# Shaping a minibinder for a plasmid stabilization protein

A tyrosine flanked by aromatic and acidic neighbors marks a mostly helical site on the target, a plasmid stabilization protein from Bacteroidota. All structures and binding outcomes here are computer predictions rather than measurements.

Target sequence: MKIKPFSTELSDEAEADFDKSYEFYYQDSPKVADTLFIRINLSFENIKQNPKSFPVAHKDVRKYVVKKFPFVIYYRIVDAVIQVAAIFHTSRNSEIWDERI

Starting binder sequence: MKFKVRVRTVTASDGSEFKKIVIREEESGQLFIALVLVRGRGRDIPESRERAARNVVEFFAGPDDEELIREIAEALDAPDDEEVTISVSRRAV

Structure prediction before any mutation:
């Protein structure tokens, strides 16, 4: 019996955050927008490798700062699942606590 | 290596059409998500699917395999929310 690795899931709201973030950069440069999604996906991998190593931001929600872009991934750990709750520009951090977390 | 691929057509605020792809590699549990521009300002962009497929293979450190790239690119035209399974031998190198 294999030990099950952590899996990553995005909420509908986090998927919408991803779409908006990509569209924001795409308007100026599709190349930069593509770099953003590569960095976000690498962030998912980094979180999966060490899900408890990143700071708690609020209650059971942790945050991971995306390298080279001003975005933060907010996630929680439930059993063997990393649940991504939000992908926000750093200017928006105060808004998420009442609606998503 | 086994990929589960799902796509959905997404229309941006400027009217551009994208394929949102969500890929899970089942052995590792690793997720990949991207938006692939397929139609902008009323014009198709047929080369975008192959470019996206190459990015996927690179992300998962998959083999440099033109058949794999073609299979992923073709999966981007699957019906929305239909799961496509693509199996690959990672140790072929």
């Amino acid at each position: 019996m294999k030990i099950k690795p952590f899996s990553t899931e995005l909420s509908d709201e986090a998927e919408a955050d991803f779409d908006k973030s990509y569209e924001f950069y795409y308007q100026d440069s599709p190349k930069v927008a593509d770099t953003l999604f590569i960095r976000i996906n690498l962030s998912f991998e980094n979180i999966k490798q060490n899900p408890k190593s990143f700071p708690v931001a609020h209650k059971d929600v942790r945050k991971y700062v995306v390298k080279k872009f001003p975005f933060v991934i907010y996630y929680r750990i439930v059993d063997a699942v990393i649940q991504v709750a939000a992908i926000f520009h750093t200017s928006r951090n105060s808004e998420i606590w009442d609606e998503r977390i | 290596m086994k990929f589960k691929v799902r796509v959905r057509t997404v229309t941006a605020s400027d009217g551009s059409e994208f394929k949102k792809i969500v890929i899970r590699e089942e052995e590792s549990g690793q997720l990949f998500i991207a938006l692939v521009l397929v139609r902008g300002r009323g014009r198709d962009i047929p080369e975008s699917r192959e470019r996206a497929a190459r990015n996927v293979v690179e992300f998962f450190a998959g083999p440099d395999d033109e058949e794999l790239i073609r299979e992923i690119a073709e999966a981007l035209d699957a019906p929305d929310d239909e799961e496509v399974t693509i199996s690959v031998s990672r140790r072929a190198v």

Every mutation is in the binder, and each variant is compared with the baseline, the best design so far.

## Gln31, Gly34 and Glu35

With glutamine in place of Leu31, glycine in place of Ala34 and glutamate in place of Leu35, does predicted binding go down? Yes, it does. The pose shifts, position 31 stops packing on the target's Thr8, Leu10 and Phe44, and Glu35 lands near the target's Asp19. Lost packing and charge repulsion may both contribute.

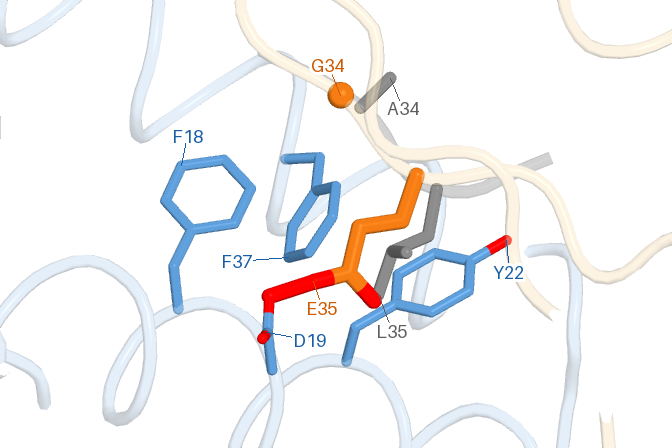
Glutamate in place of Leu35 and glycine in place of Ala34 beside target Phe18, Asp19, Tyr22 and Phe37, with old side chains gray, new ones orange and the target blue. Here and below, any dashes link polar atoms that lie close in one sampled model; some don't hold up in repeat predictions, and the text doesn't count them.

## Gln32

Would glutamine in place of Phe32 make predicted binding better or worse? Worse. Phenylalanine rests against the target's Phe37 and Asn41, while glutamine keeps only Asn41, suggesting that the aromatic contact matters.

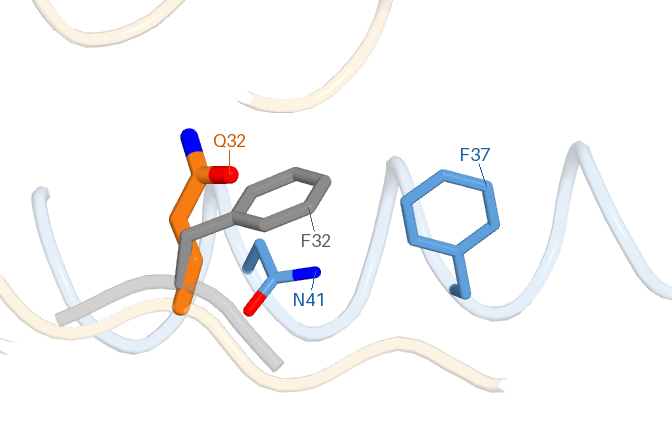
Glutamine in place of Phe32, with target Phe37 and Asn41.

## Val27, Lys32 and Met37

How do valine in place of Glu27, lysine in place of Phe32 and methionine in place of Leu37 change predicted binding? They erode it. Positions 27 and 37 keep similar contacts, but lysine loses the target's Phe37, making position 32 the likeliest cause.

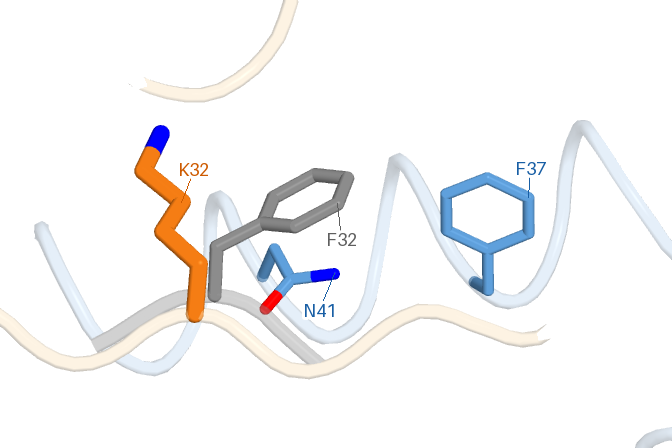
Lysine in place of Phe32, with target Phe37 and Asn41.

## Tyr30, Leu33 and Val35

Does predicted binding fall with tyrosine in place of Gln30, leucine in place of Ile33 and valine in place of Leu35? Yes, sharply. All three lie on the binder's third strand, its main contact surface. No reliable pose emerges to show which is responsible.

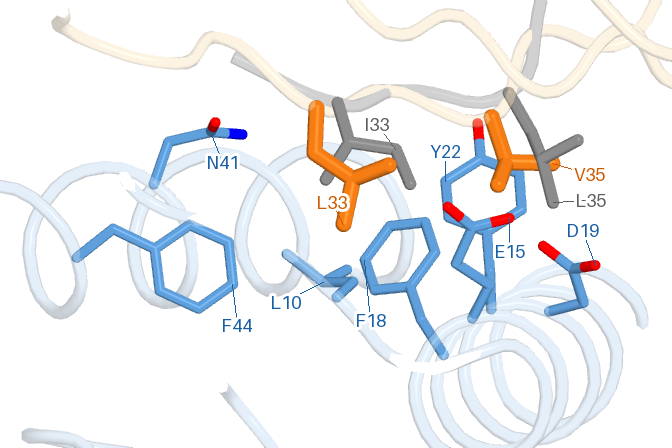
Leucine in place of Ile33 and valine in place of Leu35, with target Phe18, Tyr22 and Asn41.

## Val35

Is valine in place of Leu35, on its own, expected to bind better or worse? Far worse. Valine keeps the target's Phe18 and Tyr22 but no longer reaches Asp19. That modest change hardly explains so large a drop.

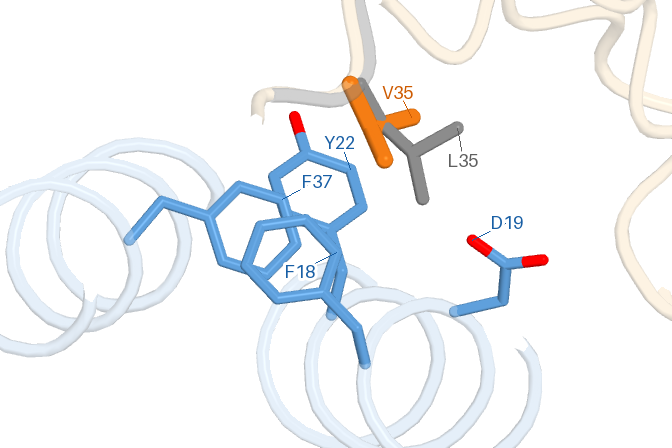
Valine in place of Leu35, with target Phe18, Asp19 and Tyr22.

## Leu33, Ser34 and Glu35

What do leucine in place of Ile33, serine in place of Ala34 and glutamate in place of Leu35 do to predicted binding? They erode it severely. The original residues cover the target's Phe18, Tyr22 and Phe37. Polar groups may suit these rings poorly, though the pose is too uncertain to tell.

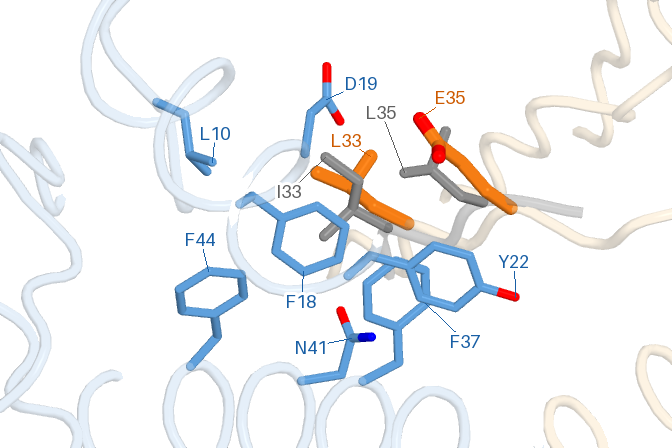
Leucine in place of Ile33 and glutamate in place of Leu35, with target Phe18, Tyr22 and Phe37.

## Asn12, Tyr20 and Thr24

With asparagine in place of Ala12, tyrosine in place of Lys20 and threonine in place of Arg24, does predicted binding drop? Yes, steeply, leaving no dependable pose. In the baseline, Ala12 touches the target's Glu23, Arg24 hydrogen-bonds to its Thr8 backbone, and Lys20 forms salt bridges with its Glu15 and Asp19. Uncharged tyrosine cannot replace those bridges, which is one possible cause.

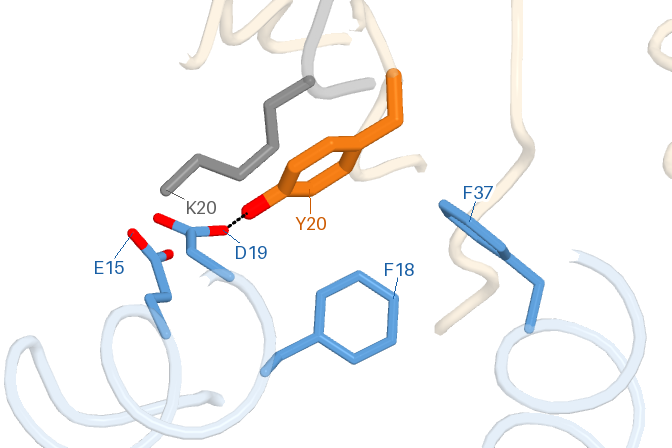
Tyrosine in place of Lys20, with target Glu15 and Asp19.

## Asp20, Lys28 and Gln31

Would aspartate in place of Lys20, lysine in place of Ser28 and glutamine in place of Leu31 bind better or worse in the model? Far worse, with no trustworthy pose. Aspartate would face the target's acids, lysine would sit near the target's Lys48, and glutamine removes a hydrophobic side chain. Any of these could hurt.

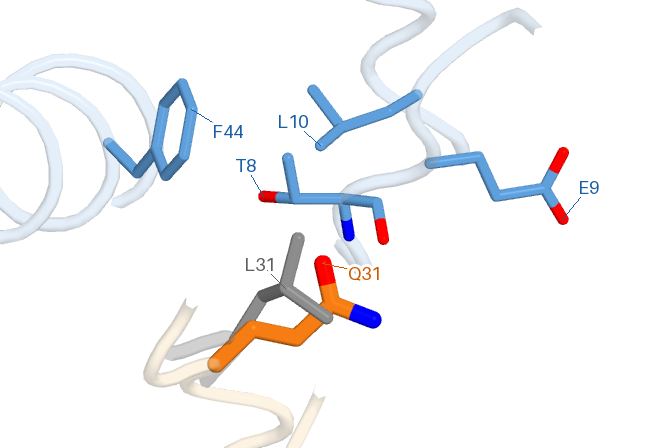
Glutamine in place of Leu31, laid onto the baseline's pose, with target Thr8, Leu10 and Phe44.

## Ile30, Phe37 and Asp59

How is binding predicted to respond to isoleucine in place of Gln30, phenylalanine in place of Leu37 and aspartate in place of Phe59? It weakens. Position 30 now only grazes the target's Glu45 and Lys48, position 37 loosens from its Tyr26, and position 59 leaves its Asn41. The cost cannot be assigned to one mutation.

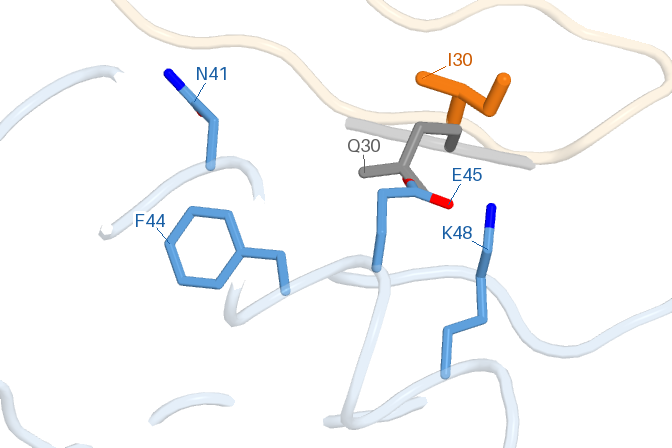
Isoleucine in place of Gln30, with target Glu45 and Lys48.

## Ala35

With alanine in place of Leu35, does predicted binding go down? No, it goes up, and this variant becomes the baseline. Alanine keeps the target's Phe18 and Tyr22, while the binder's Val10 and Phe18 now pack on the target's Asp19.

Valine touches the same two rings yet fares far worse, so Ala35's own contacts do not explain the gain. Perhaps a methyl group lets its neighbors settle closer, whereas valine's branch next to the backbone gets in the way.

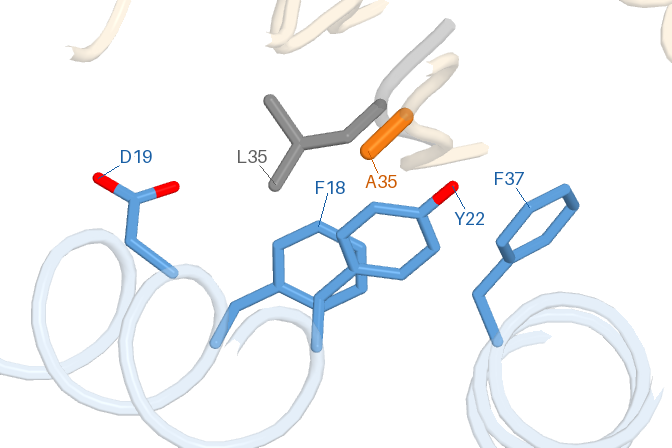
Alanine in place of Leu35, with target Phe18, Asp19 and Tyr22.

## Glu29, Ile30 and Tyr55

Would glutamate in place of Gly29, isoleucine in place of Gln30 and tyrosine in place of Asn55 make predicted binding better or worse? Better, and all three carry forward. Glu29 gains packing on the target's Ser7, and Ile30 keeps contact with its Glu45. On the binder's first helix, Asn55 only brushes the target's Phe37, but Tyr55 spreads across Asp34, Phe37 and Ile38. That broader coverage plausibly helps, although no variant isolates it.

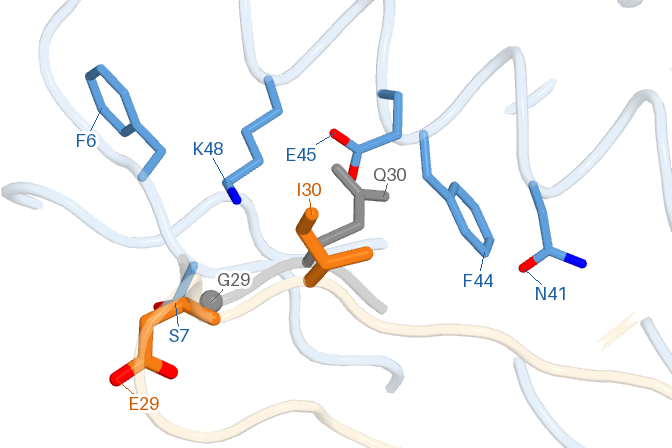
Glutamate in place of Gly29 and isoleucine in place of Gln30, with target Ser7, Glu45 and Lys48.

## Val18, Tyr32 and Lys41

How do valine in place of Phe18, tyrosine in place of Phe32 and lysine in place of Arg41 affect predicted binding? They cut it sharply. The binder's Phe18 spans the target's Asp19, Tyr22 and Tyr26, while valine reaches only Tyr22. Tyr32, although aromatic, loses the target's Phe37. Position 41 makes no lasting contact, so suspicion falls on the other two.

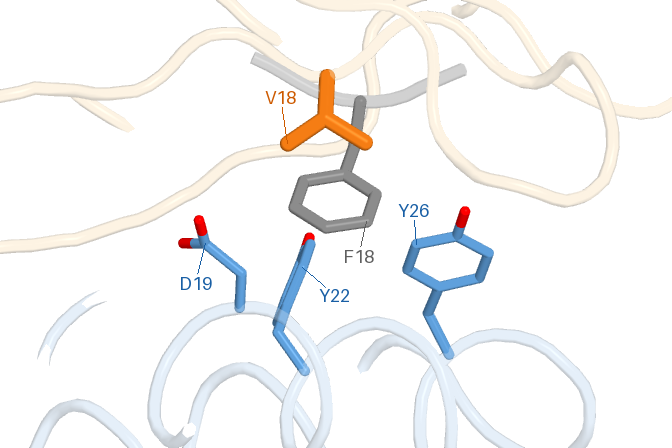
Valine in place of the binder's Phe18, with target Asp19, Tyr22 and Tyr26.

## Arg20, Val52 and Ala69

Does predicted binding decline with arginine in place of Lys20, valine in place of Ala52 and alanine in place of Ile69? No, it rises, and all three join the baseline. Arginine preserves the salt bridges to the target's Glu15 and Asp19, while the two helix positions stay off the interface. Elsewhere, the binder's Glu27 pairs with the target's Lys2, and the binder's Phe59 reaches the target's Leu42. Which mutation brings the gain is unclear.

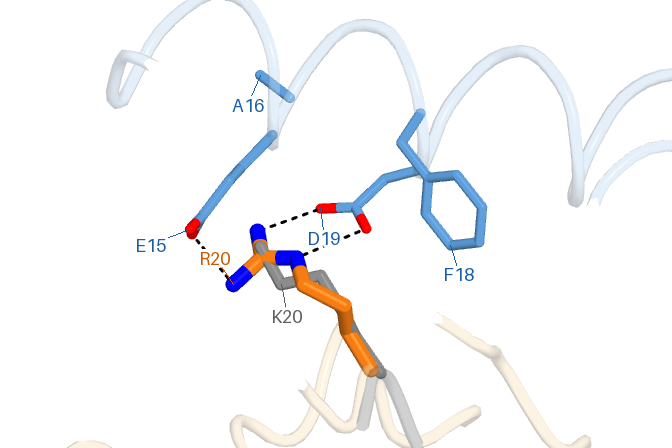
Arginine in place of Lys20, with target Glu15, Phe18 and Asp19.

## Arg33

Is arginine in place of Ile33 expected to bind better or worse? Far worse. It keeps isoleucine's packing on the target's Phe18 and backbone hydrogen bond to Asn41, and even adds contacts with Thr8 and Leu10. However, the binder's first strand loses contacts with the target's Glu15, Asp19 and Glu23. Burying a long, charged side chain among hydrophobic ones probably outweighs the additions.

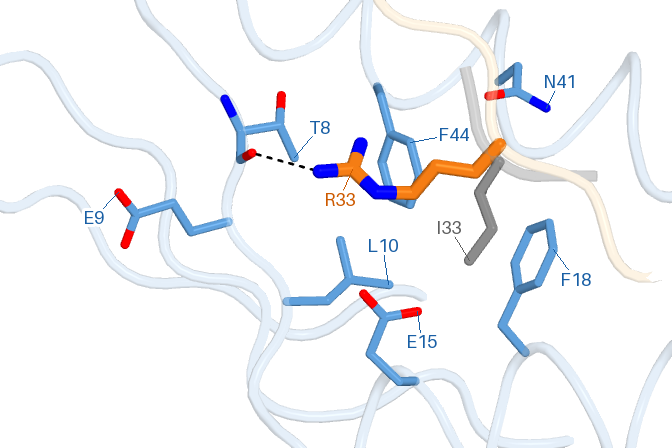
Arginine in place of Ile33, with target Thr8, Leu10, Phe18 and Asn41.

## Gly20, Ile31 and Met34

What happens to predicted binding with glycine in place of Arg20, isoleucine in place of Leu31 and methionine in place of Ala34? It falls steeply, and no convincing pose remains. Glycine cannot form salt bridges, isoleucine reshapes the side chain facing the target's Thr8 and Phe44, and methionine may crowd the target's Phe37. Their effects cannot be separated.

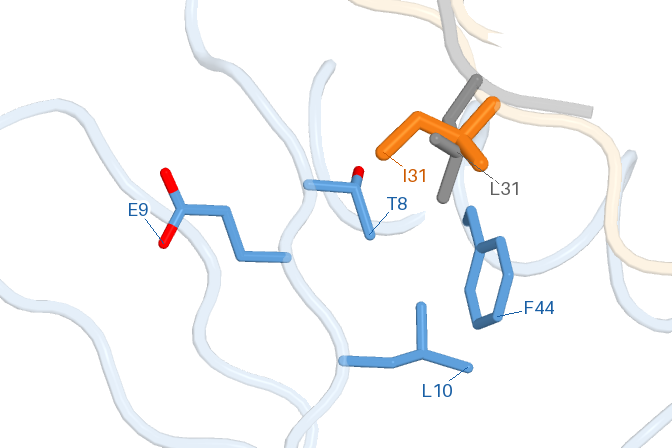
Isoleucine in place of Leu31, laid onto the baseline's pose, with target Thr8 and Phe44.

## Lys13, Thr38 and Lys39

With lysine in place of Ser13, threonine in place of Val38 and lysine in place of Arg39, does predicted binding go down? No, it stays about level, and the baseline stands. Loop position 13 loses its side-chain hydrogen bond to the target's Glu23 but keeps the backbone one, which may suffice. The other two positions have no stable target contact.

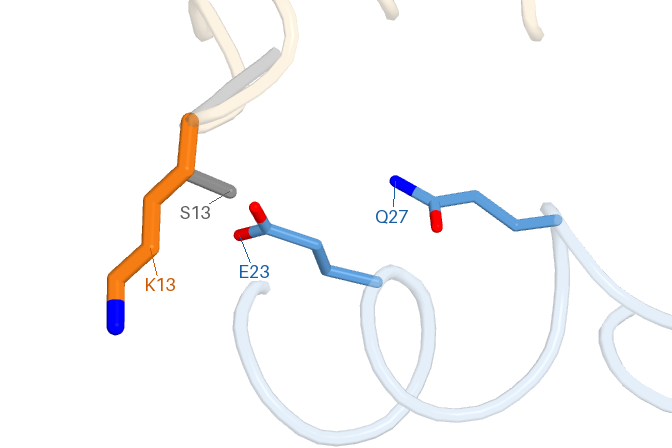
Lysine in place of Ser13, with target Glu23 and Gln27.

## What the target wants

The best design carries Arg20, Glu29, Ile30, Ala35, Val52, Tyr55 and Ala69. It is predicted to bind far better than the starting design, with a confidently modelled interface.

Final binder sequence: MKFKVRVRTVTASDGSEFKRIVIREEESEILFIAAVLVRGRGRDIPESRERVARYVVEFFAGPDDEELAREIAEALDAPDDEEVTISVSRRAV

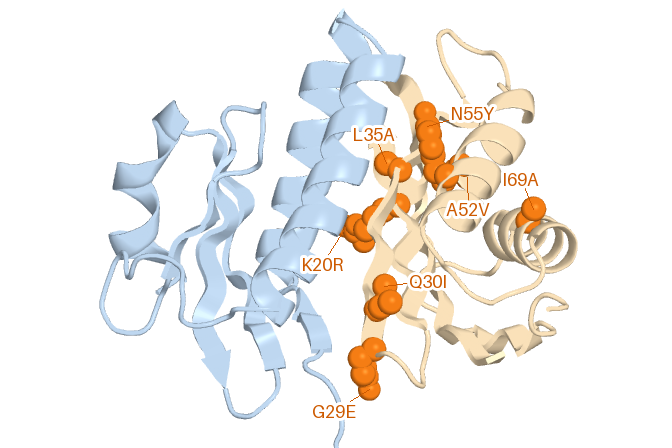
The final complex, with the target pale blue, the binder pale orange and side chains that differ from the start as orange spheres.

The predictions favor a hydrophobic third strand on the binder: Leu31 against the target's Thr8 and Phe44, Phe32 and Ala34 against its Phe37, Ile33 against its Phe18, and a small Ala35 against its Phe18 and Tyr22. Positions 32, 33 and 35 have the firmest evidence, because each is also mutated alone.

Around this core, grouped mutations point to a positive charge at binder position 20 for the target's Glu15 and Asp19, and to aromatic rings at binder positions 18, 55 and 59. The binder's Glu27 and Glu29 complement the target's Lys2 and Lys4.

The predictions disfavor polar replacements for Phe32, arginine at 33, valine at 35 and, less certainly, acids facing the target's Asp19 or a neutral residue at 20. Extra contacts seem to help only when their shape and chemistry suit the surface.